Interface chemistry of a minibinder against a bacterial sigma-70 region 2 protein

A phenylalanine on one of the target's helices, with an arginine on one side and a leucine on the other, gave this site its character: nonpolar surface lying right beside charge. The target was a bacterial RNA polymerase sigma-70 region 2 domain-containing protein, and the binder was a helical miniprotein of 67 residues. All structures and binding effects described here were predicted by computer rather than measured.

Target sequence: MAKKKDEDLIPLVLANSEVFGVIIDRYNEALARYIRRLTRVDEDEIKDILQEIFIKIYRNLNDFDHSLKFSSWIYRIAHNQVIDYWRRSRSRPMTAVDPDDGFWSSLADELDLEKEIGRQEFGSQVRLLIDELSGDYRAVIILRFLEEKDYQEISDIMKKPLGTVATLINRAKKKLKTLAEQKGLSNQ

Starting binder sequence: PRDREKANEVVNEILAFAGEPILPESTLRSAKRFASGFDGEEPDDFIIYLIIFVDNEDHIAQVIKVL

A model of the two together, with the target as the first chain:
Amino acid sequence: MAKKKDEDLIPLVLANSEVFGVIIDRYNEALARYIRRLTRVDEDEIKDILQEIFIKIYRNLNDFDHSLKFSSWIYRIAHNQVIDYWRRSRSRPMTAVDPDDGFWSSLADELDLEKEIGRQEFGSQVRLLIDELSGDYRAVIILRFLEEKDYQEISDIMKKPLGTVATLINRAKKKLKTLAEQKGLSNQ
Amino acid sequence: PRDREKANEVVNEILAFAGEPILPESTLRSAKRFASGFDGEEPDDFIIYLIIFVDNEDHIAQVIKVL
Repeated sequence: MAKKKDEDLIPLVLANSEVFGVIIDRYNEALARYIRRLTRVDEDEIKDILQEIFIKIYRNLNDFDHSLKFSSWIYRIAHNQVIDYWRRSRSRPMTAVDPDDGFWSSLADELDLEKEIGRQEFGSQVRLLIDELSGDYRAVIILRFLEEKDYQEISDIMKKPLGTVATLINRAKKKLKTLAEQKGLSNQ
Repeated sequence: PRDREKANEVVNEILAFAGEPILPESTLRSAKRFASGFDGEEPDDFIIYLIIFVDNEDHIAQVIKVL
């Protein structure tokens, strides 16, 4: 039944694998959102990452640690898969970086355009700051505030002590404030 | 062109209560009203703005819960 608790579905999936579709239906959109927030990959790449996540969930369902919330265990698998994807992306040959490309020209044009900032440009400015955070800083900000996880859930998802989670959140917020100042963003 | 100024007004209203554990209901309504005027496809942008400028994590969480 689609209204059963997640933990109650585990024995049903083990008895009949078609029941796993209920878990997919429950988590597909939430996990896609989480991947999209952590990375800037396209929708085809998100689908590929999701497939690997659900395969891992299915194969490890017998090993679910009942001391965790099922959602935290699911997010742990998703979090680790994004890290694995990120490592694979970083191992690709680096394309040539042209330091004198159009960057300086674009910067000068942006100074002229700030008089005409719209809602979409406002959002782009703040989203770019998230992209400049390191993986752990970015993950704790997204999990805490955008995914609305509490400190214990984040601790379980990232496999880090509670004190470490608190420290990472504080440092990530401080880093965001510093980046905003460097980009000229102000609440004045 | 005025979305940044409106966001700053809400943030500064929240900051005026920095010493209070609980934000007034009127302040939460102001934040909700502003956020509902954002493009529904980019709800995270206002939340990120709060994260940057609001120091009190509990105030951030209170606003998020009413959005």

That phenylalanine, target F145, met helices 3 and 4 of the binder. Helix 3 also lay against target F122, V126 and I130, while helix 1 reached the target's C-terminal loop, G184 to N187. Each mutant was built on and compared with the working design, meaning the best binder up to that point.

1. The first mutant combined Y49I and V54F. Binder Y49 had rested on target F122 and hydrogen-bonded to the S186 backbone, while the backbone of binder V54 had bonded to target K173. Binding dropped in the model, and the starting design was retained. I49 touched target F122 and V126 without the hydrogen bond, and F54 only grazed target K173 and K177. Either the loss of a ring at 49 or the extra bulk at 54 could have been responsible.

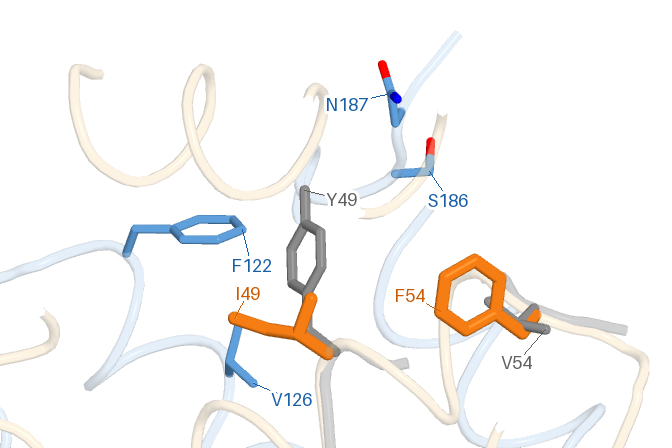
The Y49I, V54F mutant near target F122, V126, S186 and N187, with old side chains in gray, new ones in orange and target residues in blue. The close-ups each come from a single predicted structure, whose polar contacts are dashed; only those that persist from model to model count as bonds in the text.

2. I51L, I52E and E57Y came together. Binder I51 had contacted target I141, F145 and K173, and I52 had sat on target A180. Binder E57 had formed a salt bridge with target R144, touched F145 and hydrogen-bonded to Y151. Under these mutations, predicted affinity moved sharply downward, and they were discarded. No reliable bound arrangement emerged. Putting a charge on nonpolar surface and removing a salt bridge were both plausible causes.

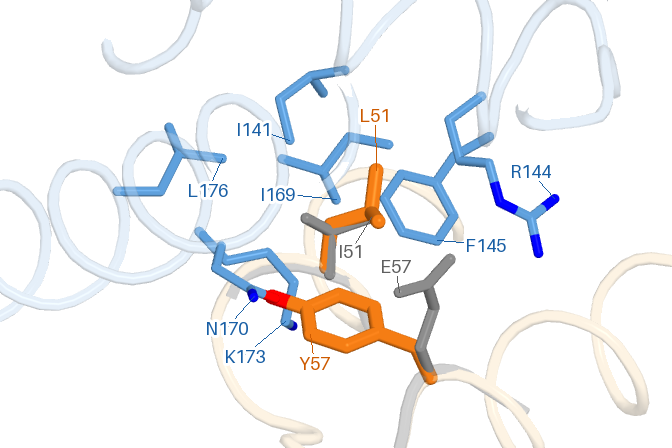
E57Y and I51L laid onto the earlier design's pose, among target residues including I141, R144, F145 and K173.

3. D45A replaced a helix 3 aspartate that had lain against target G123 and formed a salt bridge with R127. Carrying D45A, the binder was improved in predicted binding and became the working design. A45 touched target G123, V126 and R127, and binder E57 gained a salt bridge with target K173 as backbone bonds to that lysine disappeared. A small, uncharged side chain probably suited this close approach between helices well enough to outweigh the lost ion pair.

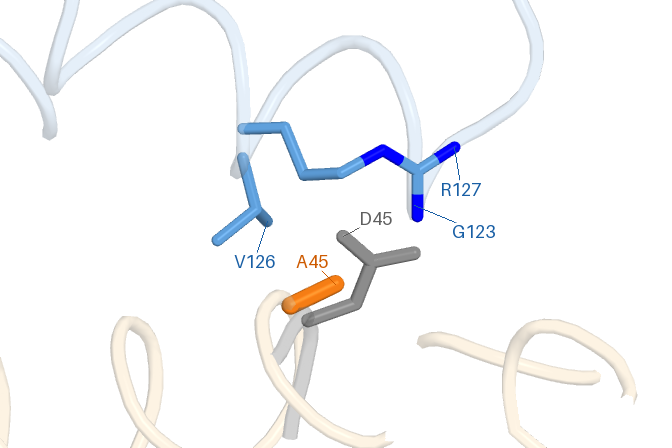
D45A beside target G123, V126 and R127.

4. D44F changed the neighbouring aspartate, which had paired with target R37 and leaned on L146. For this mutant, binding was expected to be far weaker than the working design's, so D44 stayed. The ring reached target R37, R127, I130 and L146, but its wider contact apparently could not replace a negative charge beside R37.

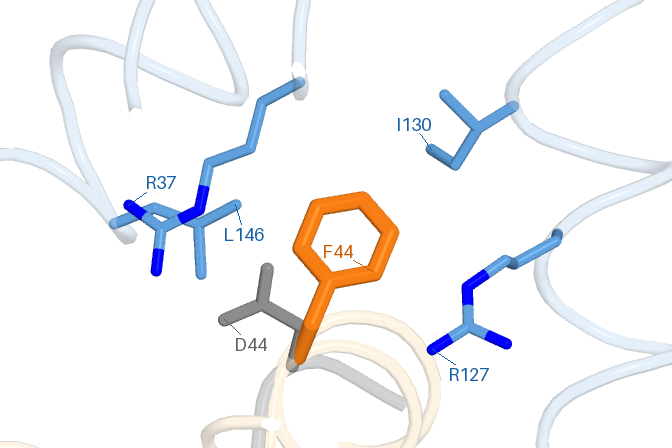
D44F with target R37, R127, I130 and L146.

5. R2M and A18P altered two binder loop residues, neither in lasting contact with the target. Modelled binding rose, and both mutations were carried forward. M2 settled on target F122 and G123, while P18 stayed out of the interface. Binder F38 left target F122, and binder E41 gained a salt bridge with target R127. Methionine covering an aromatic ring was the more obvious explanation, although a contribution from the proline could not be excluded.

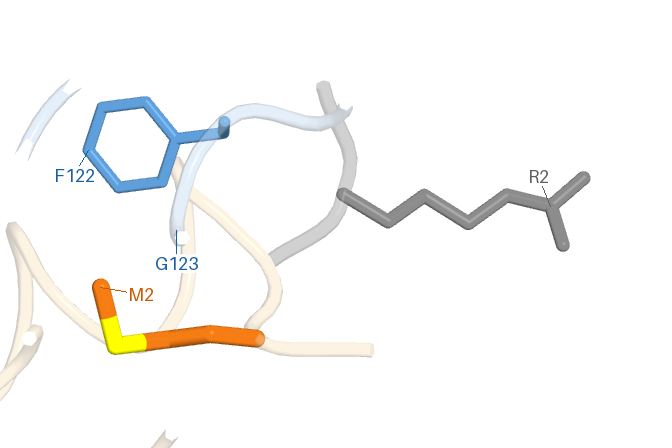
R2M near target F122 and G123, with the old binder laid onto the new pose.

6. F53T was paired with I60G. Binder F53 had lain on target S186 and N187, and I60, in helix 4, on target F145. Under this pair, computed affinity fell steeply, and neither was kept. The binder shifted on the target: T53 still touched target N187, but G60 made no lasting contact and helix 1 lost hydrogen bonds to the target loop. Glycine may have both uncovered F145 and destabilized helix 4, though its effect was not isolated.

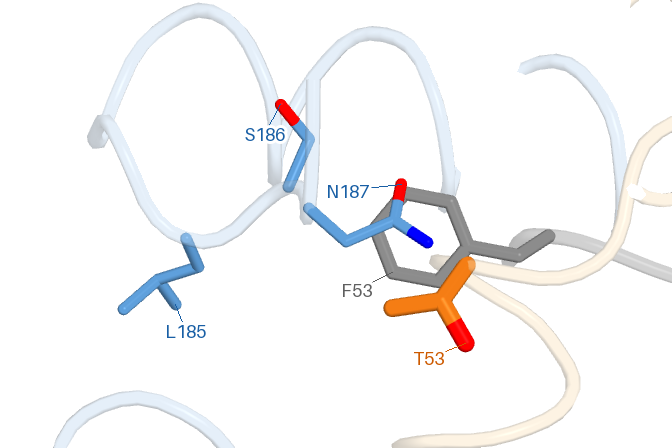
F53T beside target L185, S186 and N187.

7. F53N alone replaced the same ring lying against target S186 and N187. With it, the binder was predicted to bind better, and this became the working design. N53 hydrogen-bonded to the backbone of target N187, as did binder Y49, while binder N8 and N12 gave up their bonds to the loop's backbone. A loop often leaves its peptide groups exposed, so an amide plausibly made a better partner than a phenyl ring.

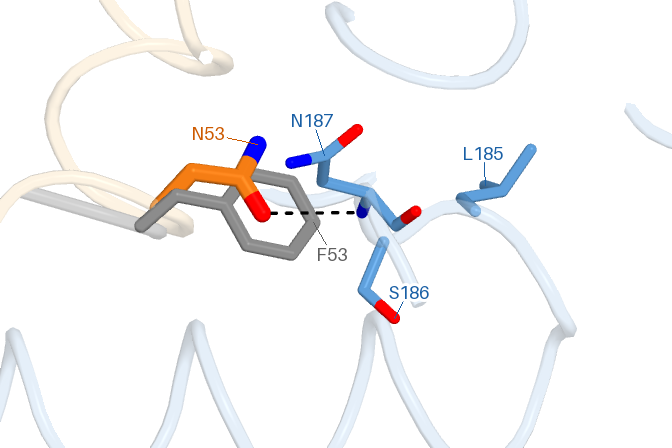
F53N beside target L185, S186 and N187.

8. M2G removed the binder side chain that had covered target F122 and G123. Binding was expected to be weaker than the working design's, and methionine was retained. G2 had no persistent contact with the target, and binder I47 also lost touch with target F145. This single mutation supported the idea that the methionine's nonpolar contact was useful in itself.

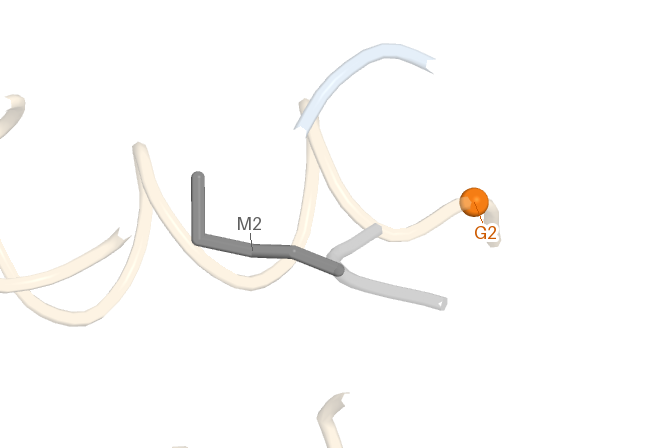
M2G, with the old binder laid onto the new pose and no target residue close enough to draw.

9. I48F enlarged a residue in the middle of helix 3 that had nestled against target V126, R127 and I130. Binding dropped heavily in the model, and the mutation was rejected. F48 touched target V126, I130 and L146, while binder R4 lost its hydrogen bonds to the target loop and binder M2 left target G123. The ring was probably too bulky for this spot and disturbed contacts farther along the interface.

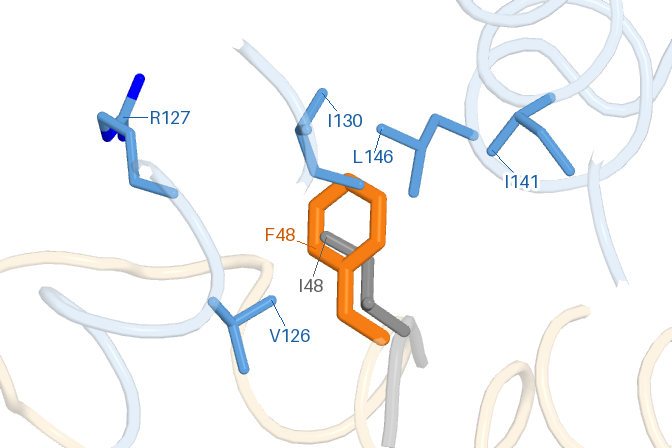
I48F among target V126, R127, I130, I141 and L146.

10. G19D put an acid at a binder loop position that had no regular contact with the target. Under G19D, predicted affinity hardly moved, and the working design stood. D19 also stayed clear of the target, which likely explained why the added charge mattered so little.

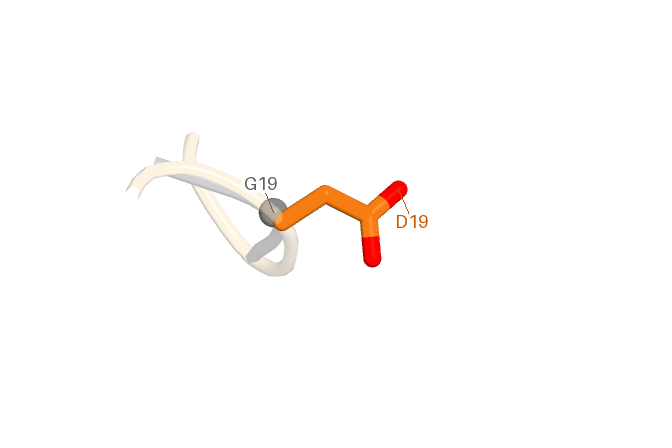
G19D, with no target residue near enough to be shown.

11. D44M returned to the binder aspartate that paired with target R37 and touched L146. Carrying methionine there, the binder was severely impaired in predicted binding, and D44 again stayed. The mutant could not be placed on the target with confidence. Since both a rigid and a flexible nonpolar side chain had fared badly, the carboxylate seemed to be what this position needed.

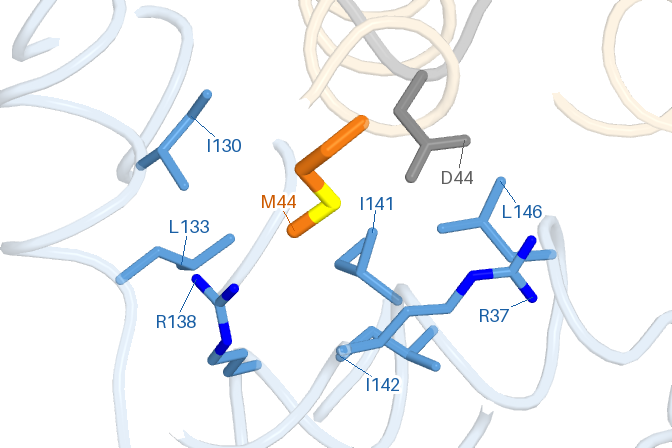
D44M with nearby target residues including R37, I130, I142 and L146.

12. Y49F removed the hydroxyl from a binder tyrosine that had contacted target F122, V126 and S186 and bonded to the N187 backbone. Expected binding was on par with the working design's, which kept its tyrosine. F49 preserved the packing and lost the hydrogen bond, suggesting that the ring did most of the work here.

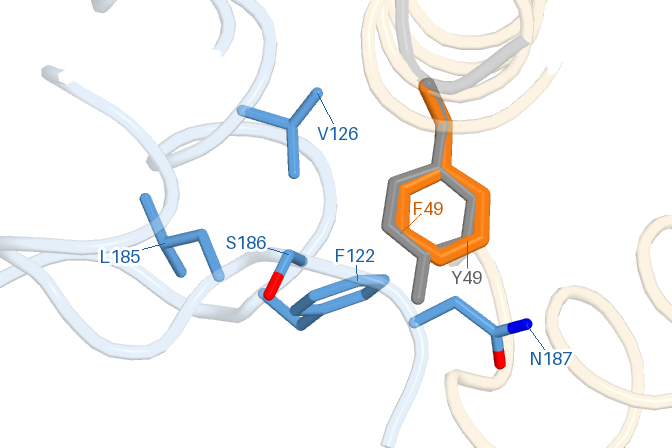
Y49F with target F122, V126, L185, S186 and N187.

13. E57Q and I60K both lay in helix 4. Binder E57 had formed salt bridges with target R144 and K173 and a hydrogen bond with Y151, and both old residues had touched target F145. Modelled binding plunged, and the pair was set aside. The binder changed position, neither new residue held a contact, and binder I64 came away from target F145. Removing an acid and adding a lysine near two basic target residues probably spoiled the charge match as well as the nonpolar cover.

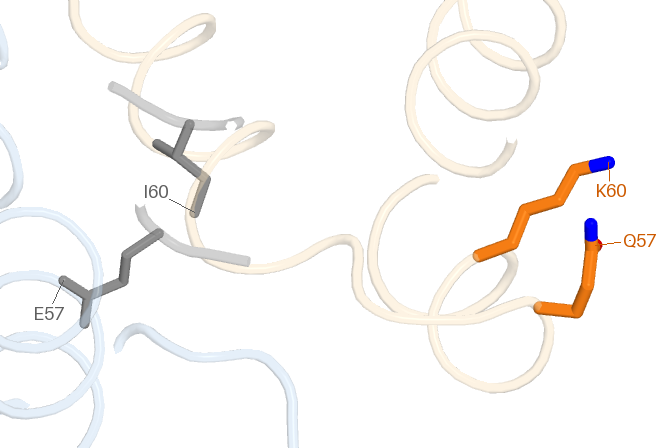
E57Q and I60K, with the old binder laid onto the new pose and no target residue within drawing distance.

14. This mutant carried N12D, A45E and I60W. Binder N12 had hydrogen-bonded to target N187, A45 had touched target G123, and I60 had rested on target F145. Under the three mutations, computed affinity moved far downward, and none was adopted. D12 lost its contact, E45 formed a salt bridge with target R127, and W60 remained on F145. Binder E41 lost its contacts with target R40 and R127. Crowding at 45 or 60 was a reasonable guess, but the effects could not be separated.

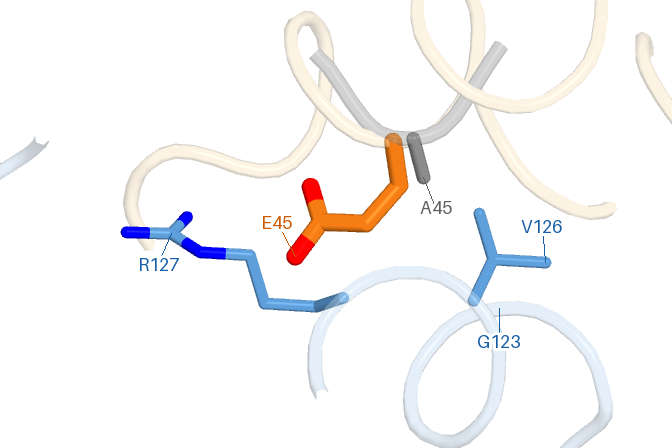
A45E beside target G123, V126 and R127.

15. E41M, P43R and A61D were made together. Binder E41 had paired with target R40 and touched R127, whereas P43 in helix 3 and A61 in helix 4 had lacked stable partners on the target. Carrying this set, the binder was improved in predicted binding and became the working design. M41 stayed on target R127, R43 formed a salt bridge with target E148 despite lying near the like charge of R37, and D61 paired with target R144. The new ion pairs around the nonpolar patch may have supplied the gain, though no one mutation could be credited.

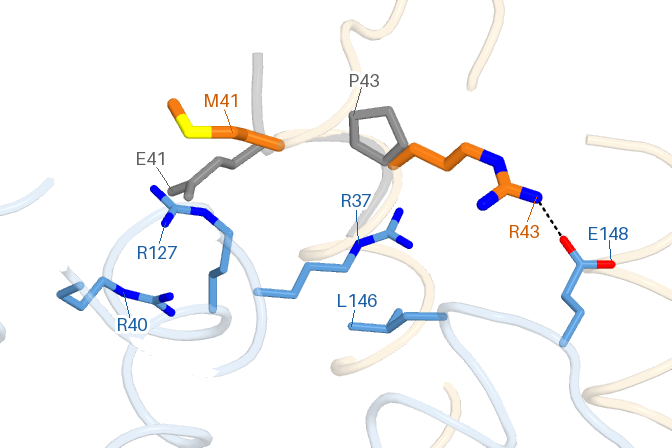
E41M and P43R with target R37, R40, R127, L146 and E148.

16. N12D and L15V in helix 1 were combined with M41E. Binder N12 had bonded to target N187, which binder L15 only brushed, and M41 had lain on target R127. Binding was expected to match the working design's, so nothing was carried forward. D12 kept the hydrogen bond, V15 lost contact, and E41 formed a salt bridge with target R127. Unless opposing effects cancelled, position 41 accepted either side chain.

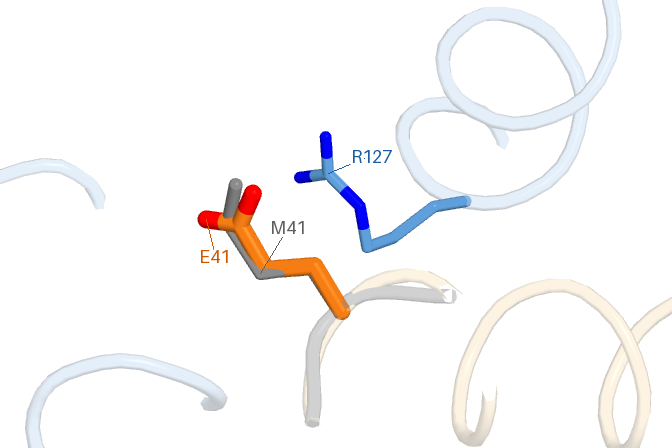
M41E beside target R127.

17. A45G removed the binder methyl group that had touched target G123. Binding held steady in the model, and alanine was kept. G45 only skimmed target G123, V126 and R127, while binder D44 gained a salt bridge with R127. Being small and uncharged appeared to matter more at position 45 than the methyl contact itself.

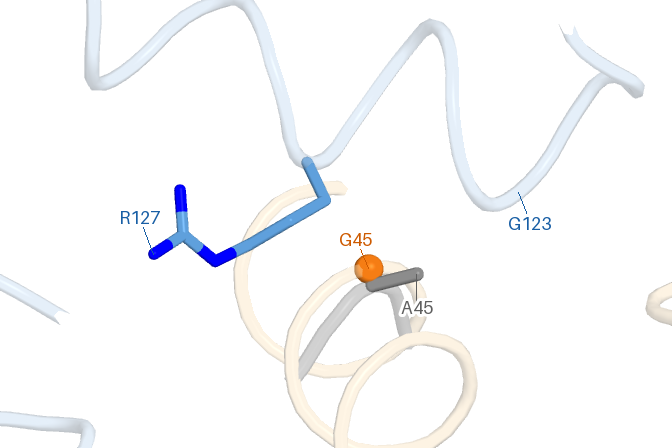
A45G beside target G123 and R127.

The best design overall was mutant 15, which differed from the start by R2M, A18P, E41M, P43R, D45A, F53N and A61D. It was predicted to bind far better than the starting binder, and its interface was modelled with confidence.

Final binder sequence: PMDREKANEVVNEILAFPGEPILPESTLRSAKRFASGFDGMERDAFIIYLIINVDNEDHIDQVIKVL

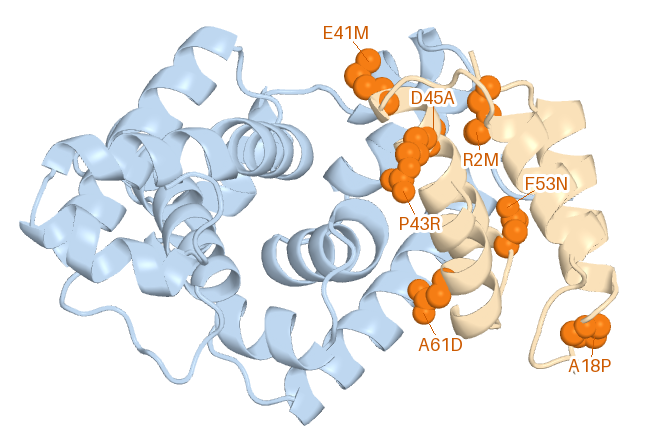
The whole final complex, with the target in pale blue, the binder in pale orange and side chains that differ from the start as orange spheres.

The predictions favored a closely fitted nonpolar centre on binder helix 3. This meant isoleucine rather than phenylalanine at 48 against target V126 and I130, an aromatic ring at 49 against target F122, and a small, uncharged residue at 45 opposite target G123. Binder M2 added useful cover on F122. Binder I47, I51, I60 and I64 surrounded target F145, and every mutant that altered 51 or 60 fared much worse, although each carried other mutations too.

Around that centre, the predictions favored matched polar partners. The clearest were aspartate at binder 44 for target R37 and asparagine at binder 53 for the backbone of target N187. Combined mutations also supported acids at binder 57 and 61, facing the target's basic patch of R144 and K173, and arginine at binder 43 near target E148. The changes to avoid were nonpolar replacements at 44, extra bulk at 48, loss of the side chain at 2, and probably an acid at 45 or 52 or a positive charge at 60.